Side-chain replacements in a nanobody against muconolactone delta-isomerase

The surface this nanobody covered on muconolactone delta-isomerase from Granulicella pectinivorans combined helices, loops and a short piece of strand, with many charged side chains. All structures and binding effects here were computed, and none were measured.

Target: MKRLLLVLLSFAFLSAGLHAQGPVKTTRILAILTIKPGVQRSEFAKLMPDEVKATVRLYLEGKISEWYARGDGKGVVFLMDCATVDEAKALTAELPLDKAGYAEFTFMPLGPLTPLHWLLGDAPGQAAAK

Starting nanobody: EVQLVESGGGQVETGGSLRLSCQASGSTFSIKSMAWFRQRPGKEREFVATIYRGSGSTTYGSSVKGRFTISRDNAKSTVYLQMNSLKPEDTAVYYCYALRSGDVSWGQGTQVTVSS

Numbering runs sequentially along each chain, without an antibody scheme. Each trial was built on the template, meaning the best design up to then.

Trial 1 combined S55Y, L99I and G102E. In CDR2, S55 had hydrogen-bonded to the backbone of target E61. In CDR3, L99 had rested against target T27, D81 and C82, and G102 had grazed T27 and P112. With these replacements, binding was likely to be far poorer. No reliable complex emerged, so the cause stayed unclear.

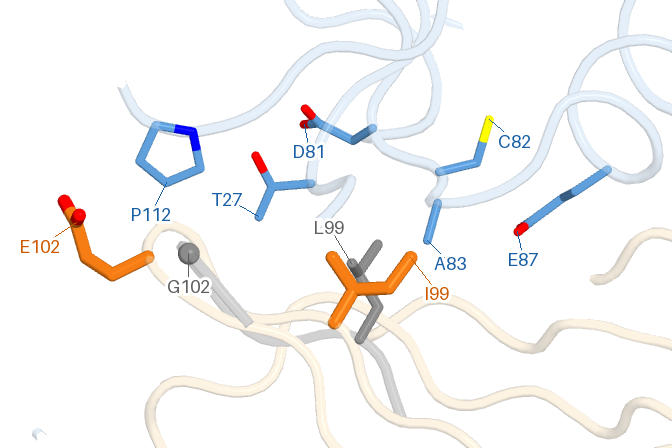
L99I and G102E near target T27, D81, C82 and P112, with old side chains gray, new ones orange and target residues blue. Each close-up shows one of several predicted models, with close polar atoms joined by dashes; some don't hold up in repeat predictions, and the text doesn't count them.

Trial 2 made Y97H, L99R and S101D in CDR3. Y97 had leaned on target A83, L99 had covered T27, D81 and C82, and S101 had had no steady partner. The set seemed to favor complex formation and became the template. R99 hydrogen-bonded to the D81 backbone and lay along D81 to A83, while H97 only brushed A83 and D101 brushed R28. Binder K32 lost both its salt bridge to D81 and its awkward proximity to positive R28. Arginine plausibly suited this acidic spot, though its share was not isolated here.

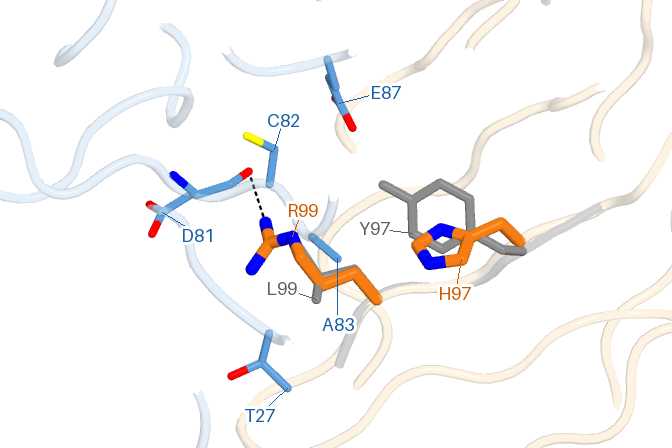
L99R and Y97H beside target D81, C82 and A83.

Trial 3 paired R99L with D103G, replacing the arginine at target D81 and the aspartate salt-bridged to K25. This was predicted to be detrimental to binding. L99 touched only T27 and C82, G103 grazed T27, and binder K32 returned to D81 and R28. Either lost polar link could have been responsible.

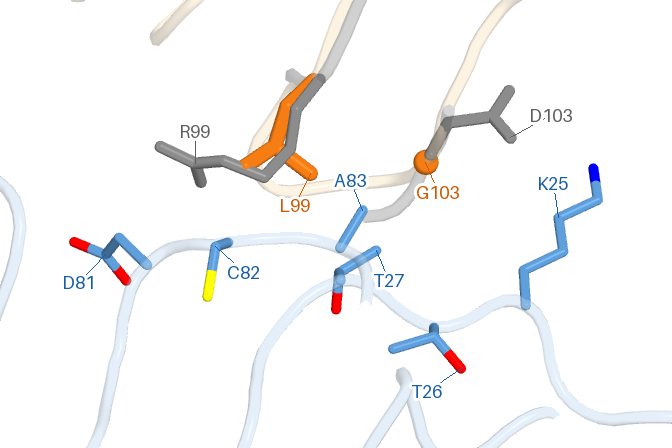
R99L and D103G near target K25, T27 and D81.

Trial 4 introduced T50I and S55A in CDR2, where T50 had hydrogen-bonded to target E87 and S55 to the E61 backbone. The variant was a far weaker predicted hit than the template. It could not be placed with confidence, perhaps because neither new side chain had a hydroxyl to offer.

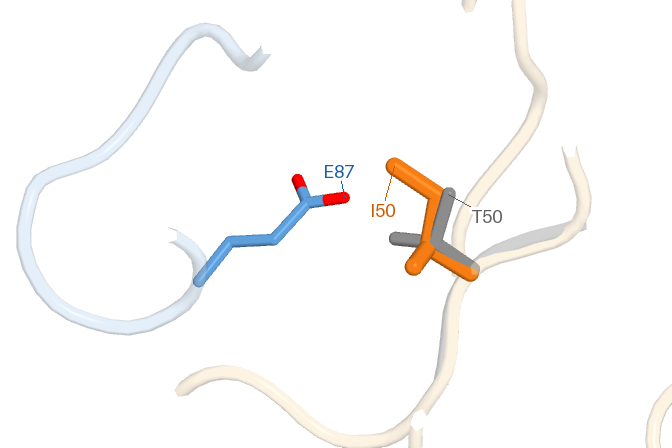
T50I beside target E87, with the variant laid onto the earlier design's pose.

Trial 5 made R100N and G102D. Both old residues had skimmed target T27, and G102 also P112. With this pair, binding was likely to be better, and both were carried forward. The new side chains remained peripheral, but binder R99 gained a hydrogen bond to the T27 backbone, and the D101 backbone also bonded to T27. The benefit may have come from a better-seated loop, or from more negative charge near target K25 and R28.

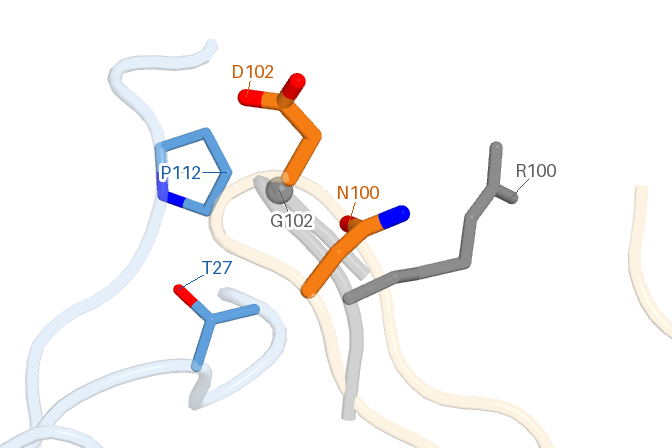
G102D and R100N near target T27 and P112.

Trial 6 combined S57K, H97M and D101L. S57 had hydrogen-bonded to target E61 and K63, H97 had brushed A83, and D101 had bonded to T27 and formed a salt bridge with R28. Relative to the template, the set seemed to strongly disfavor complex formation. No dependable pose was found. Lysine might have repelled K63, and leucine could not pair with R28.

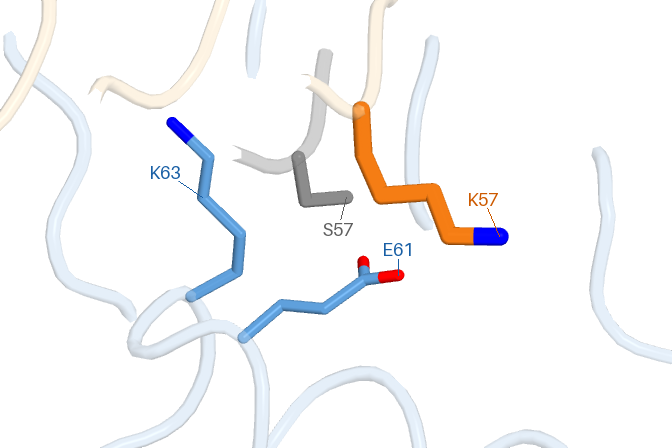
S57K beside target E61 and K63.

Trial 7 tested R99K alone. The arginine had hydrogen-bonded to the backbones of target T27 and D81 and stretched along C82 and A83. The replacement was predicted to be detrimental. Lysine kept the T27 bond and formed a salt bridge with D81, but missed the D81 backbone, and binder Y52 no longer pressed against D81. Positive charge apparently was not enough without arginine's reach and broad head.

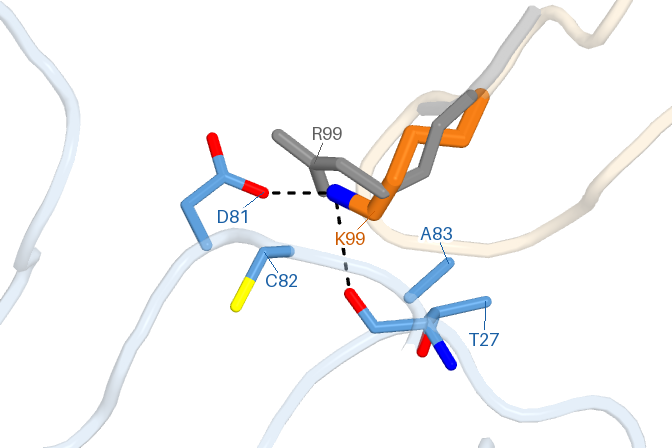
R99K among target T27, D81, C82 and A83.

Trial 8 made Y52R, S55Y and T59L in CDR2. Y52 had lain against target G62, K63 and D81, hydrogen-bonding to E87 and the D81 backbone. S55 had bonded to E61, and T59 had bonded to K63 and touched L91. This binder was a much weaker predicted hit. It had no trustworthy placement, possibly because so much of the loop's hydrogen bonding changed at once.

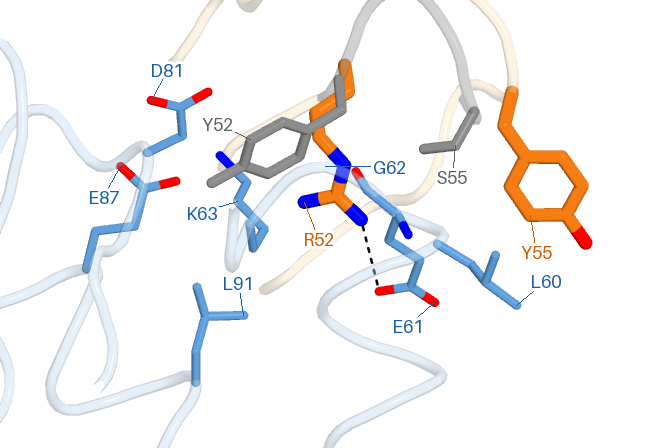
Y52R and S55Y near target E61, K63, D81 and E87.

Trial 9 paired T58G with D101A. T58 had bonded to target K63 through its backbone, and D101 had engaged T27 and R28. With these replacements, binding was likely to be far poorer. The complex was too uncertain to read, but glycine may have loosened CDR2, and alanine lacked the charge for R28.

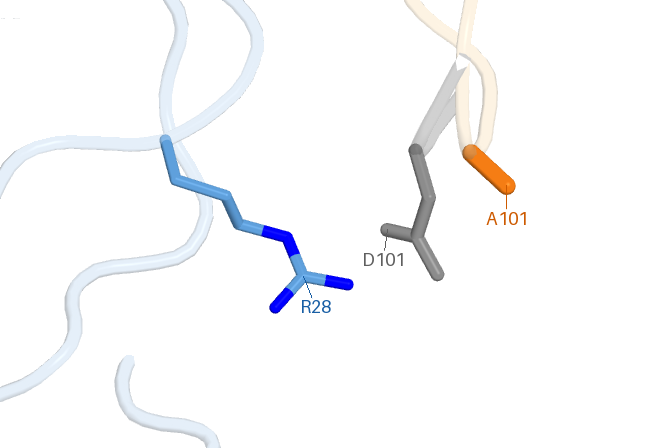
D101A beside target R28.

Trial 10 made T50I and Y52F. Both old hydroxyls had faced the acidic patch of target E87, with Y52 also bonded to the D81 backbone. The pair seemed to strongly disfavor complex formation. The nanobody adopted a different pose, with I50 against target Y59 and W67, and F52 against E66 and W67. This suggested that at least one hydroxyl helped specify the original site.

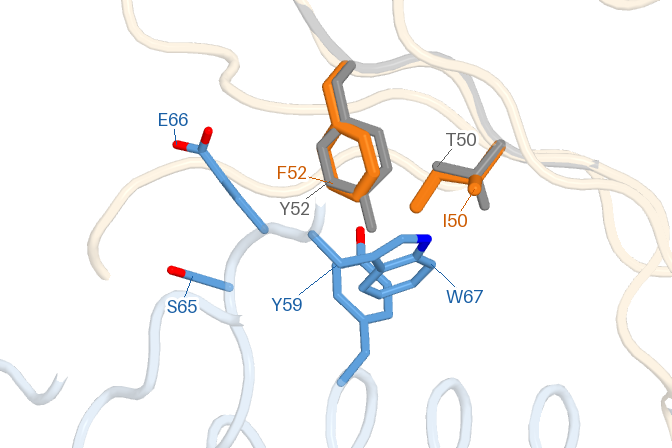
Y52F and T50I near target Y59, E66 and W67, with the old binder laid onto the new pose.

Trial 11 combined S55N and D102E. S55 had bonded to the target E61 backbone, and D102 had skimmed T27 and P112. These were predicted to be detrimental. N55 hardly reached E61, and E102 stayed peripheral. Binder S57 switched its E61 bond to the backbone, and Y52 lost hold of D81. Asparagine may have displaced CDR2, though it was not tested alone.

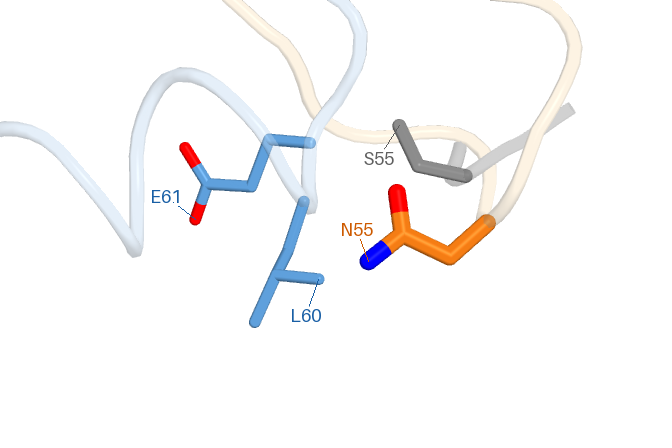
S55N beside target L60 and E61.

Trial 12 introduced S57A, T59V and R99T. S57 had bonded to target E61 and K63, T59 to K63, and R99 to the T27 and D81 backbones. The result was a far weaker predicted hit. No convincing pose appeared, plausibly because both CDR loops gave up polar anchors.

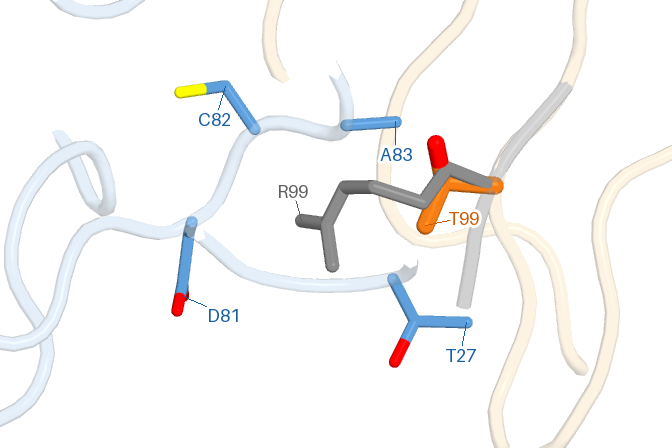
R99T near target T27 and D81, with the variant laid onto the earlier design's pose.

Trial 13 made Y52H and H97K, replacing the tyrosine set among target G62, K63, D81 and E87 and the histidine that brushed A83. Binding was likely to be much poorer. The model settled on no firm arrangement. Histidine may have been too short to reproduce tyrosine's bonds, but lysine could also have contributed.

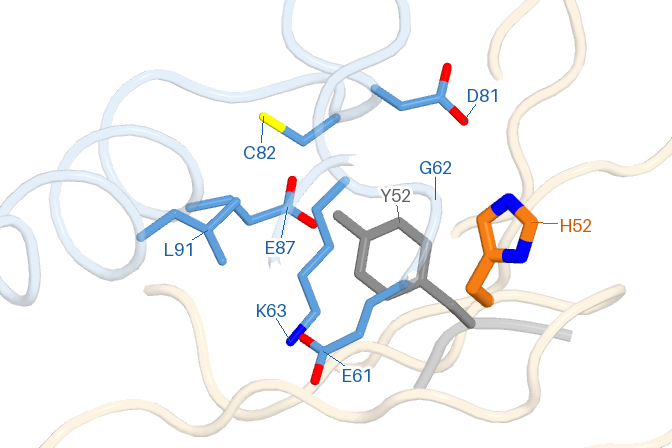
Y52H among target G62, K63, D81 and E87.

Trial 14 tested R99L alone, at the arginine spanning target T27 and D81 to A83. It seemed to disfavor complex formation. Leucine still touched T27, C82 and A83, but made no hydrogen bonds, and binder Y52 again eased away from D81. As with lysine, the result suggested that arginine's longer polar side chain fitted this spot better.

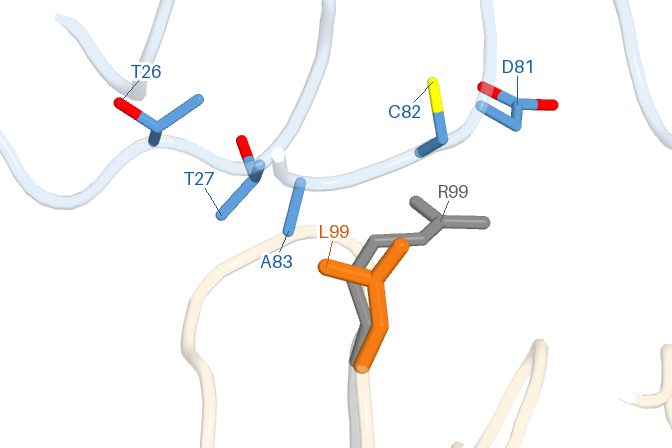
R99L among target T27, D81, C82 and A83.

Trial 15 made only S57T, where serine had hydrogen-bonded to both target E61 and K63. This was predicted to be severely detrimental. Threonine bonded to the E61 backbone and lost K63, and a new salt bridge from binder R99 to D81 did not compensate. The added methyl probably kept the hydroxyl from serving both partners, although the contacts hardly explained so large a drop.

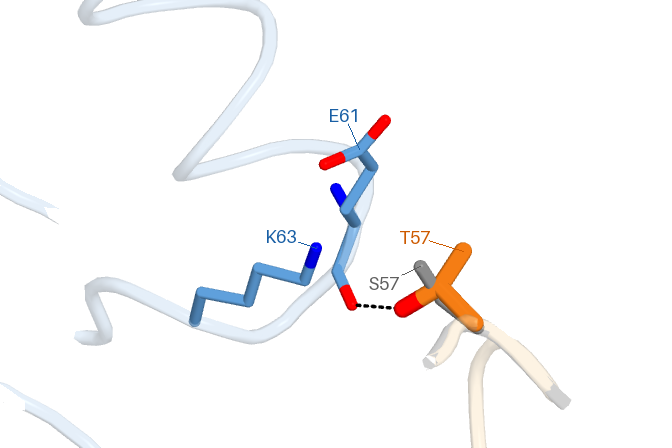
S57T beside target E61 and K63, with the old binder laid onto the new pose.

Trial 16 combined Y52R, S55N and D101Y. Y52 had bonded to target D81 and E87, S55 to E61, and D101 to T27 and R28. The variant was a far weaker predicted hit. Its position was unresolved, so the blame could not be divided among the replacements.

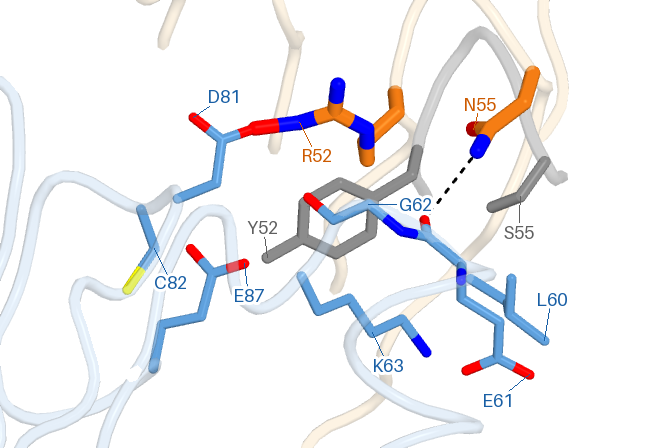
Y52R and S55N near target E61, K63, D81 and E87.

Trial 17 made H97R alone, at the histidine that had only brushed target A83. With it, binding was likely to be better, and it was kept. R97 formed a salt bridge with E87, and framework F37 also came against E87. Binder Y52 lost its hydrogen bond to E87, T50 fitted less closely there, and R99 lost its bond to the D81 backbone. The new charge pair apparently outweighed these losses.

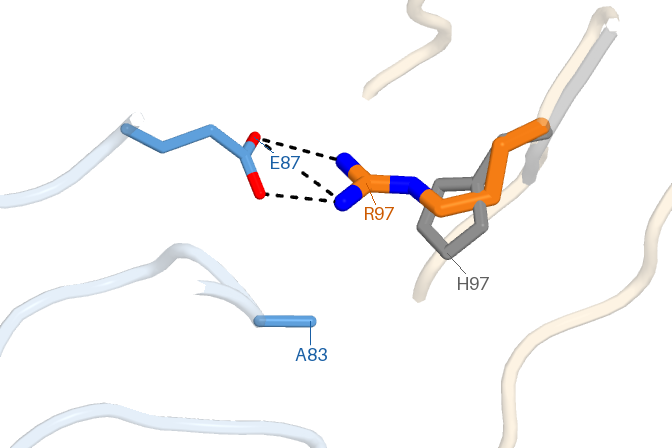
H97R near target A83 and E87.

That made the best design overall, carrying Y97R, L99R, R100N, S101D and G102D. It was predicted to bind far better than the start, with moderate confidence in the interface.

Final nanobody: EVQLVESGGGQVETGGSLRLSCQASGSTFSIKSMAWFRQRPGKEREFVATIYRGSGSTTYGSSVKGRFTISRDNAKSTVYLQMNSLKPEDTAVYYCRARNDDDVSWGQGTQVTVSS

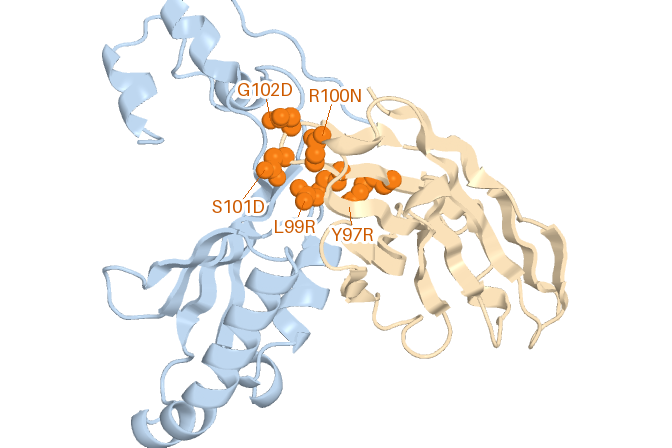
The final complex, with the target pale blue, the binder pale orange and side chains differing from the start as orange spheres.

For this target, the predictions favored a CDR3 with matched charges: arginines at binder 97 and 99 for target E87 and D81, and aspartates at 101 and 103 for R28 and K25. Single replacements supported the arginines, while the aspartates were only changed in combinations. N100 and D102 were favored as a pair despite little direct contact. Framework F37 and F47, never varied, covered target T84, D86 and E87.

In CDR2, the predictions favored keeping the hydroxyl-bearing residues: T50 for target E87, Y52 for G62, K63 and D81, S55 and S57 around E61, and T58 and T59 along K63 and L91. Every variant that altered this loop was predicted to bind worse, though only position 57 was isolated. The replacements to avoid were those that removed these hydroxyls or added bulk around them, even threonine at 57, along with lysine or leucine at 99.